Target, a bacterial phospholipase D-like domain-containing protein: MESTSKDTEKLKENKERIEEIFEIFKPEESKNKYIFYKGQIYDAFKLLVELIKDAKDKIVLVDNYIDIETLNILCKKNINVEVIIFGSNKLKLSKIDINKFNKQYPKLELRLTDDFHDRFLVIDDEIVYHIGASVKDAGRKTFAISKWEDKDIIDTLINKLK

Starting design, an 80-residue minibinder: SELEAVLAKLGRLYEIFSEVEAVFEQVLYEGIPFEDRSEARQAHIRLNHRRFDEADAELERVLAELPAVMKRRREAARRQ

In silico complex, binder last:
Amino acid sequence: MESTSKDTEKLKENKERIEEIFEIFKPEESKNKYIFYKGQIYDAFKLLVELIKDAKDKIVLVDNYIDIETLNILCKKNINVEVIIFGSNKLKLSKIDINKFNKQYPKLELRLTDDFHDRFLVIDDEIVYHIGASVKDAGRKTFAISKWEDKDIIDTLINKLK
Amino acid sequence: SELEAVLAKLGRLYEIFSEVEAVFEQVLYEGIPFEDRSEARQAHIRLNHRRFDEADAELERVLAELPAVMKRRREAARRQ
């Protein structure tokens, strides 16, 4: 009780310290880095939709905690863009949800794996975004989105997703 | 870059703190003394204290390195 209460205060302080650091880099936010604070629901949703709409051929989402809200963002993709989701067996999506999505927005495929502990959005096998929180939680939690620049690191990740 | 790596680490730590916070807020809301909880619930609480301790220590290491990362970034920018 008291130990849990003390640690709760400390972890809230740590989150604030991290938020302050993210705010320092917000004016330096290049087109490659985005930081969203709790309560910026529309701004985070808008960015994610813009990234999804940039895809011409393929979207790969690596995220162990997806649900129907994730599909609400993915449905904004361009017609005929393929979607592959890599996630754990803890996903809150049913085969029915996937089938309904695919009838209107083909072609989504779910691949179950335990190989990943981070979150990534990959556009057209070329562009990698690292995401600090699940896509379903965009705007409800403070998090960062960073575009990767190193071609070797990008290629390494993309090869793991094949 | 070094800065990208630091921001990525901070993002992961932020998520861990958020996950632990959710557990602890529920524990505090329940108001059950620790010794009265089931073994499974006690183990889950202990796990999240460990997760917090590890993340807290890692945050301190990252923050200790941040001034040097910023200095190197400023020096690289001046050469351009």

The binder lays two helices against a helical stretch of the target, where hydrophobic Leu11, Ile18, Ile21, Phe22 and Phe25 sit among charged residues. All structures and binding effects here are computed estimates, not measurements. Each variant builds on the best design so far and is compared with it; mutations carry forward only where stated.

## Variant 1: L28F

Binder Leu28, in helix 1, rests against target Thr4 and Ser5. How would you characterise the impact of L28F on the bound state?

Prediction: The modelled bound state is destabilised. The binder cannot be placed reliably, perhaps because the rigid ring fits poorly where leucine sits.

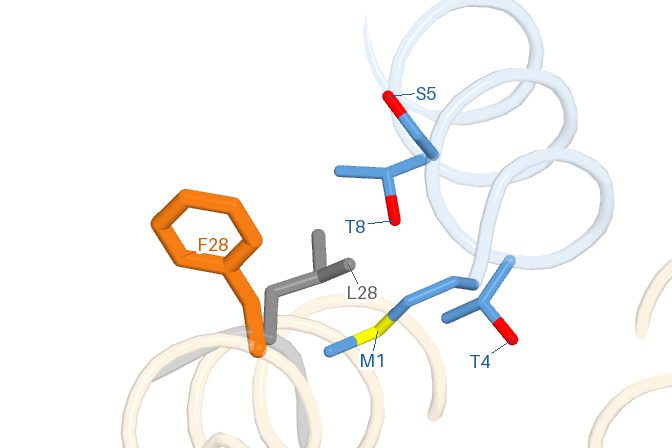
L28F near target Met1, Thr4, Ser5 and Thr8, with the old side chain gray, the new one orange and target residues blue. The close-ups each come from a single predicted structure, whose polar contacts are dashed; the text counts only contacts that most of the models share.

## Variant 2: D56H

Binder Asp56, in helix 2, forms a salt bridge with target Lys10 and a hydrogen bond to Asn14. What does D56H do to affinity?

Prediction: It lowers predicted affinity. Histidine keeps the hydrogen bond but loses the salt bridge, suggesting that negative charge matters here. The bridge from binder Glu25 to target Lys12 also disappears.

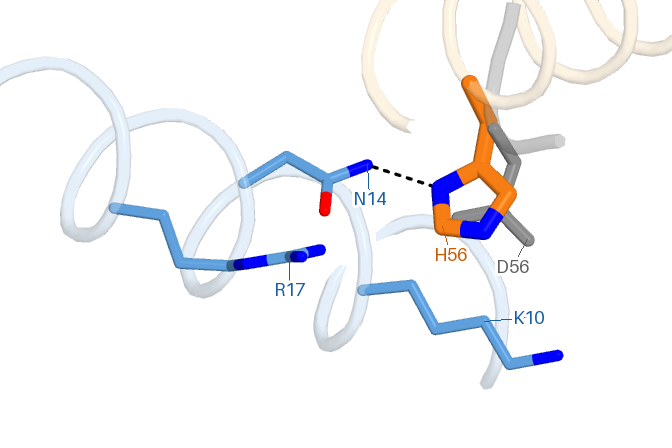
D56H beside target Lys10, Asn14 and Arg17.

## Variant 3: L10Y

Binder Leu10, in helix 1, nestles among target Ile18, Ile21 and Phe22. What would you expect if L10Y were applied?

Prediction: Expect weaker binding. No dependable arrangement emerges; tyrosine may be too large or polar for this hydrophobic patch.

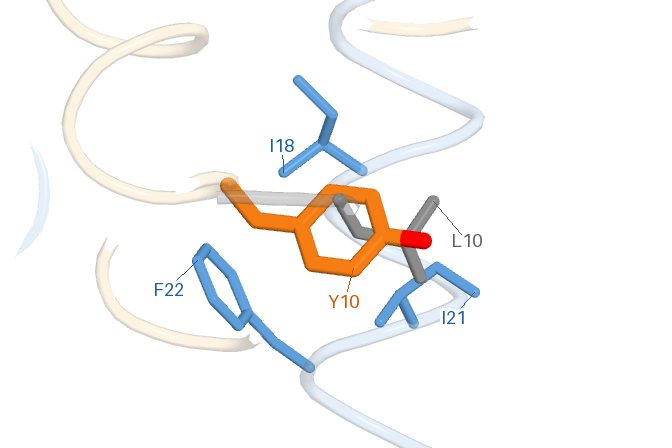
L10Y with target Ile18, Ile21 and Phe22.

## Variant 4: H49E

Binder His49, in helix 2, touches target Ser3 and hydrogen-bonds to Thr4 and Asp7. How does predicted affinity change with H49E?

Prediction: Predicted affinity falls. The binder's position becomes uncertain, plausibly because glutamate repels target Asp7.

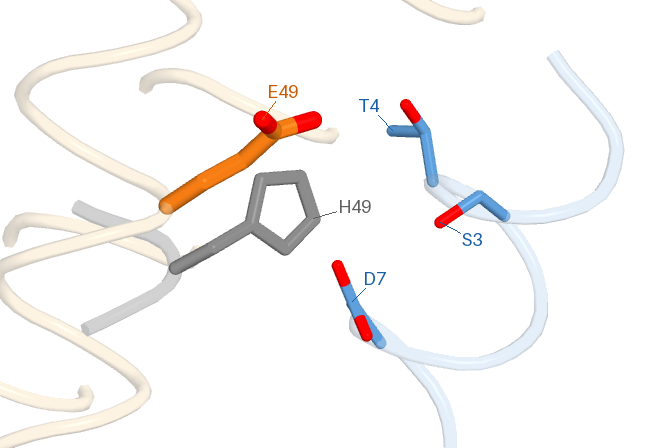
H49E near target Ser3, Thr4 and Asp7.

## Variant 5: G11N/L63I

Binder Gly11, in helix 1, grazes target Phe22, while binder Leu63, in helix 2, just reaches target Arg17 and Ile21. How does G11N/L63I affect the bound state?

Prediction: The computed bound state is destabilised. Binder Asn11 meets target Phe143 and binder Ile63 meets target Ile21, but binder Glu25 loses its bridge to target Lys12. The added packing does not explain the decline, and neither mutation can be blamed alone.

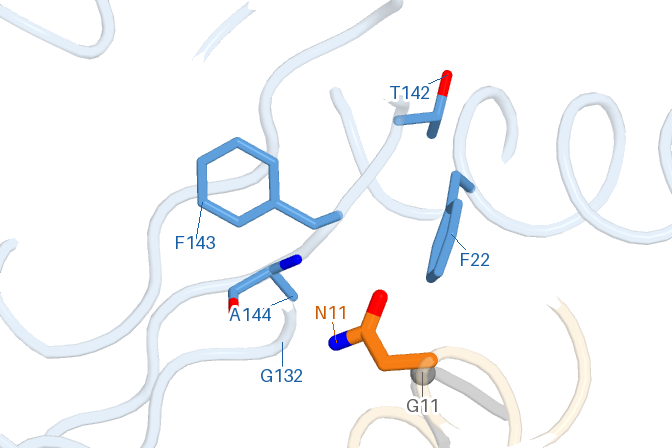
G11N with target Phe22, Thr142, Phe143 and Ala144.

## Variant 6: E15P

Binder Glu15, in helix 1, forms a salt bridge with target Lys141. What does E15P do to affinity?

Prediction: It lowers predicted affinity, leaving the complex poorly defined. Proline cannot make the salt bridge and may distort the helix amid its contacting residues.

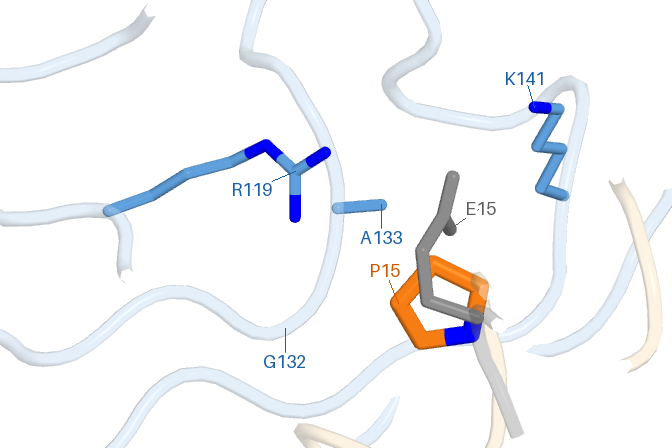
E15P near target Arg119, Gly132, Ala133 and Lys141.

## Variant 7: E4Y/F24Y

In binder helix 1, Glu4 pairs with target Lys33, and Phe24 lies against target Thr4, Asp7 and Leu11. What would you expect from E4Y/F24Y?

Prediction: Weaker binding is expected, with no trustworthy placement. Removing a salt bridge or burying a hydroxyl could each be costly, but this variant cannot separate them.

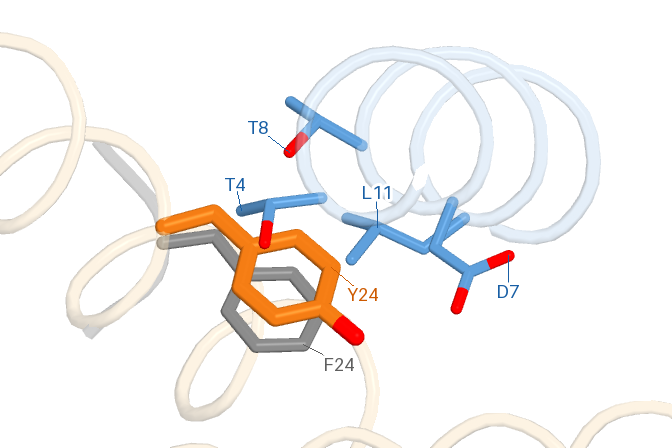
F24Y beside target Thr4, Asp7, Thr8 and Leu11.

## Variant 8: E21S

Binder Glu21, in helix 1, contacts target Leu11 and Lys12 and forms a salt bridge with Lys15. What change in predicted affinity results from E21S?

Prediction: Predicted affinity falls, and the binding geometry is unresolved. Serine is probably too short to replace either the packing or the salt bridge.

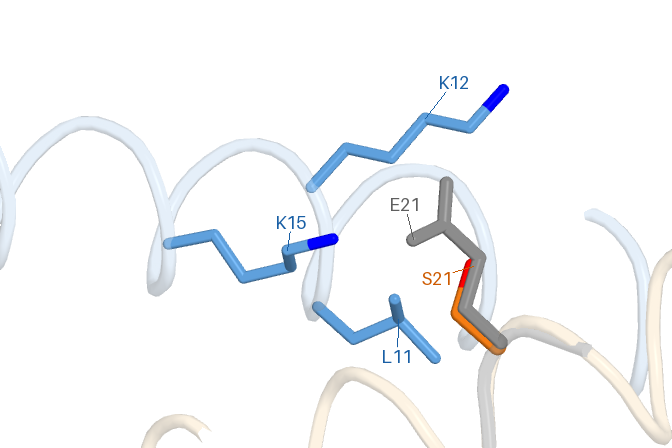
E21S with target Leu11, Lys12 and Lys15.

## Variant 9: A22P

Binder Ala22, in helix 1, makes no consistent contact with the target. How would you characterise the impact of A22P on the bound state?

Prediction: The modelled bound state is stabilised, and A22P is carried forward. Proline makes no consistent contact here either, but binder Phe24 and Leu28 now reach target Thr8, and binder Val27 reaches target Thr4. The benefit may be indirect, through a bend or shift in the helix.

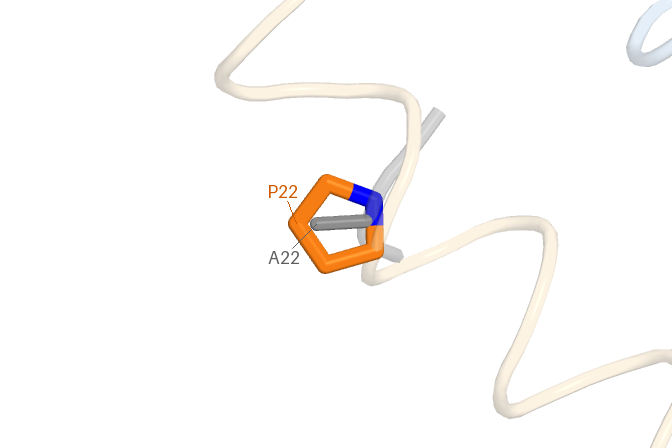
A22P, with no target residue close enough to be drawn.

## Variant 10: H49R

Binder His49 now touches target Met1 and still hydrogen-bonds to Thr4 and Asp7. What does H49R do to affinity?

Prediction: It lowers predicted affinity. Arginine forms a salt bridge with target Asp7, but histidine's packing and its bond to target Thr4 are lost, and binder Phe24 leaves target Thr8. Close fit seems to matter more here than complementary charge.

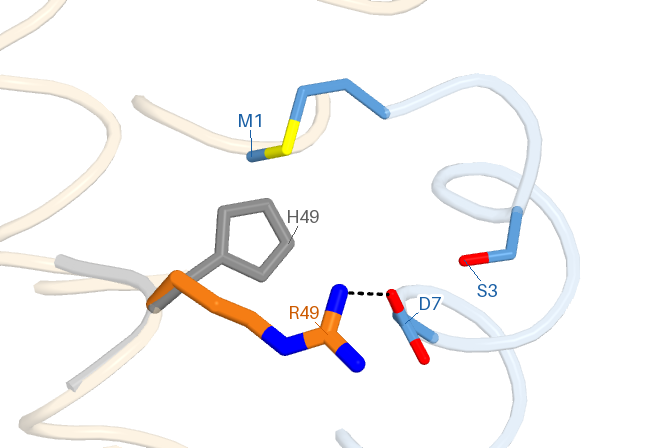
H49R near target Met1, Ser3 and Asp7.

## Variant 11: D53R

Binder Asp53, in helix 2, sits near the similarly charged target Asp7. What would you expect if D53R were applied?

Prediction: Expect roughly unchanged binding; the mutation is not kept. A salt bridge replaces the like-charge pairing, so the contacts alone do not explain the absence of a gain.

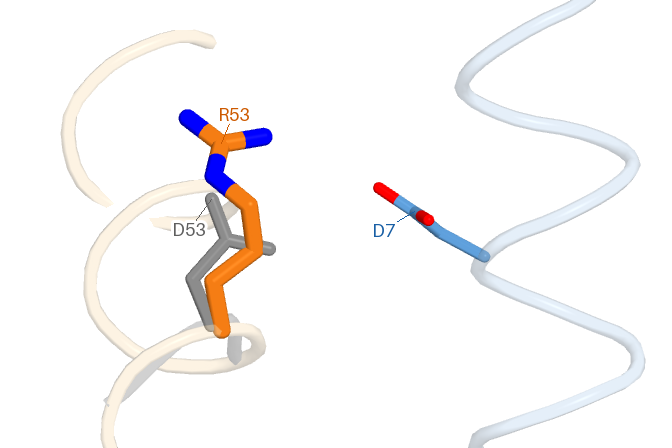
D53R beside target Asp7.

## Variant 12: L28Q

Binder Leu28 now lies against target Thr4, Ser5 and Thr8. How does predicted affinity change with L28Q?

Prediction: Predicted affinity falls. Glutamine hydrogen-bonds to target Ser5 and Thr8, while binder Phe34 loses contact with target Met1. The new bonds may not repay the cost of removing water from the amide. Together with L28F, this suggests a preference for a medium-sized aliphatic side chain.

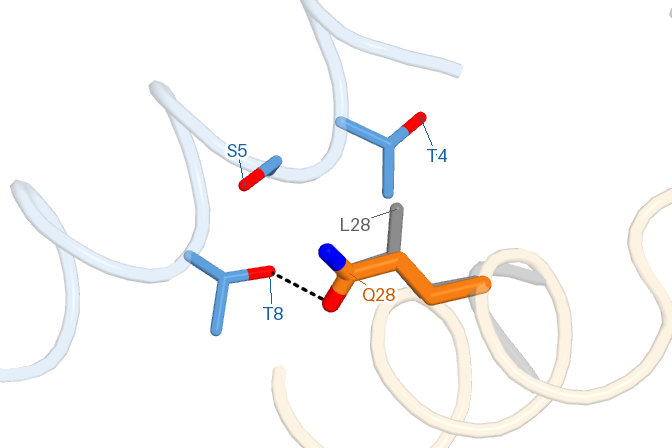
L28Q with target Thr4, Ser5 and Thr8.

## Variant 13: E25L

Binder Glu25, in helix 1, forms a salt bridge with target Lys12. What is the impact of E25L on the bound state?

Prediction: The computed bound state is stabilised, and E25L joins A22P. Leucine settles against target Asp118 and Trp148. Binder Glu21 takes over the bridge to target Lys12, though it also lies near Asp118, and binder Tyr14 gains target Ile35. A nonpolar side chain probably suits this aromatic and acidic spot better than glutamate does.

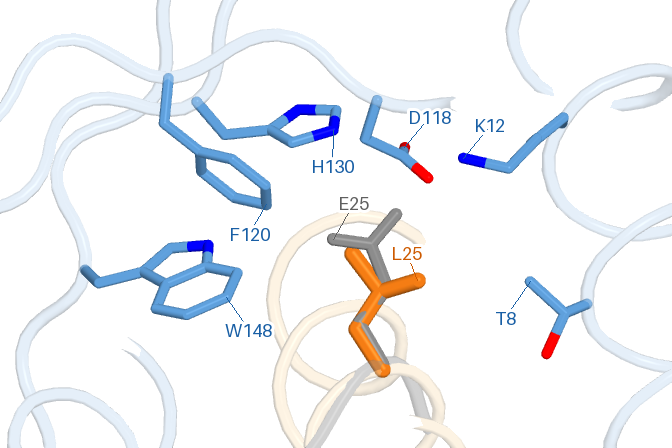
E25L among target Lys12, Asp118, Phe120, His130 and Trp148.

## Variant 14: S18W/E21L

Binder Ser18, in helix 1, only brushes target Lys15. Binder Glu21 touches target Leu11 and bridges to Lys12 and Lys15, with the like charge of Asp118 nearby. What does S18W/E21L do to affinity?

Prediction: It raises predicted affinity, and both mutations are kept. Binder Trp18 spreads over target Lys15, His130, Ala144 and Ser146, while binder Leu21 contacts target Leu11 and His130. Packing against the target's strands and relief of repulsion may outweigh the lost salt bridges, though neither mutation is tested alone. Unlike serine, leucine preserves bulk at position 21.

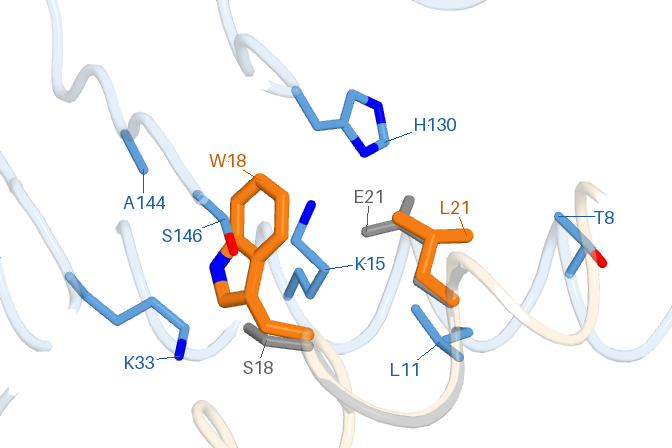
S18W/E21L with target Leu11, Lys15, His130, Ala144 and Ser146.

## Variant 15: L59F

Binder Leu59, in helix 2, leans on target Asn14 and Ile18. What would you expect from L59F?

Prediction: Expect about the same binding, so leucine stays. Phenylalanine retains both contacts and adds target Arg17, suggesting room for a ring but little reward for it.

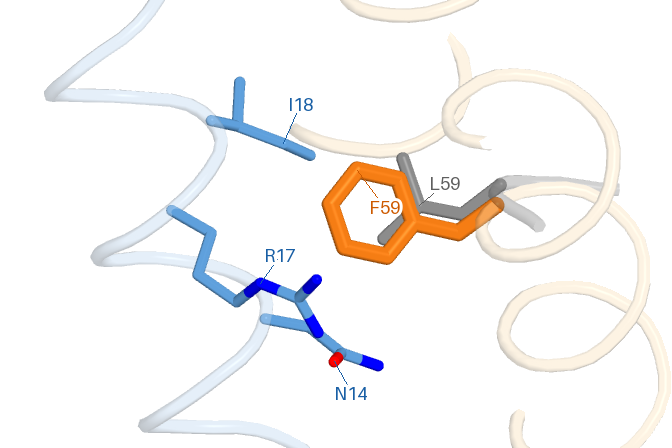
L59F near target Asn14, Arg17 and Ile18.

## Variant 16: Q26E

In the best design so far, Gln26 of helix 1 hydrogen-bonds to target Thr156 and to Asp152, including its backbone, and rests against Ile153 and Thr156. What change in predicted affinity results from Q26E?

Prediction: Predicted affinity falls sharply. Glutamate keeps the packing but loses the hydrogen bonds, and binder Tyr29 leaves target Lys160. The likely cause is exchanging a hydrogen-bond donor for a negative charge beside target Asp152.

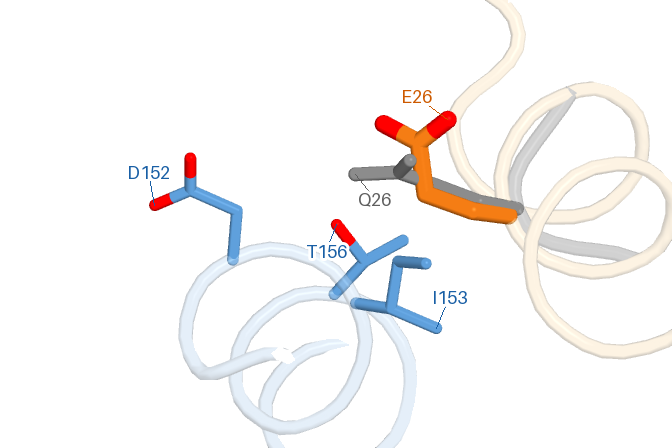
Q26E beside target Asp152, Ile153 and Thr156.

## Variant 17: Y14E

Binder Tyr14, in helix 1, contacts target Lys15, Ile18, Phe22 and Ile35 and hydrogen-bonds to Glu19. How would you characterise the impact of Y14E on the bound state?

Prediction: The modelled bound state is strongly destabilised. Glutamate still touches target Ile18 and Glu19, but the hydrogen bond and remaining packing vanish. Loss of the ring and repulsion from target Glu19 probably both contribute.

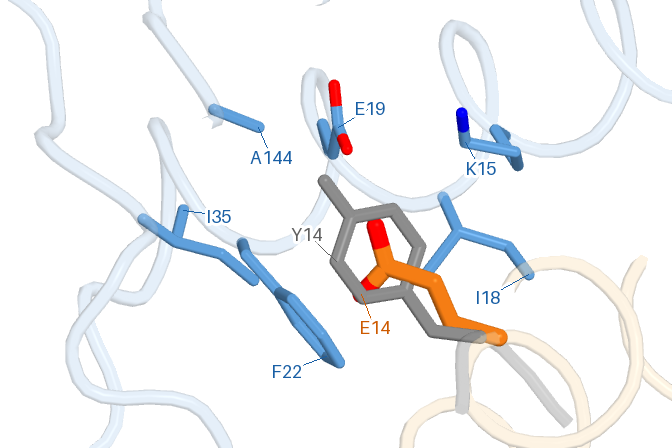
Y14E among target Lys15, Ile18, Glu19, Phe22 and Ile35.

## What this target wants from a binder

The best design overall carries S18W/E21L/A22P/E25L: SELEAVLAKLGRLYEIFWEVLPVFLQVLYEGIPFEDRSEARQAHIRLNHRRFDEADAELERVLAELPAVMKRRREAARRQ

It is predicted to bind far better than the starting design, with a confidently modelled interface.

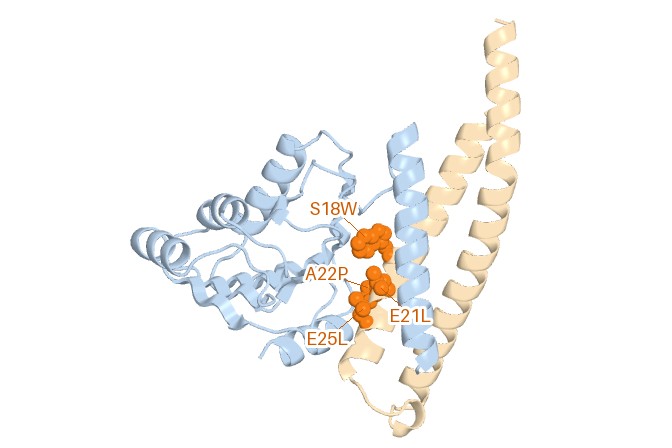
The final complex, with the target pale blue, the binder pale orange and side chains that differ from the start as orange spheres.

The predictions favor a long, mostly hydrophobic face on binder helix 1. Leu10, Tyr14, Phe17, Phe24 and Leu28 follow the target's helical stretch, with leucine preferred at 10 and 28 and a hydrogen-bonding aromatic at 14. Binder Trp18, Leu21 and Leu25 extend that face toward target His130, Phe120 and Trp148. Binder Pro22, which ends up against target Trp148 and Ile153, appears to help seat the helix.

The favored polar contacts are specific: a neutral amide at binder position 26 for target Asp152 and Thr156, histidine at 49 for target Thr4 and Asp7, and an acid at 56 for target Lys10. Binder positions 53 and 59 tolerate the alternatives tried.

The predictions argue against acids at binder positions 14, 26 and 49, each facing a target carboxylate. They also disfavor aromatic rings at 10 and 28, glutamine at 28, serine at 21, arginine at 49 and proline at 15. Here the modelled gains accompany broader packing, whereas a new salt bridge or hydrogen bond is not enough on its own.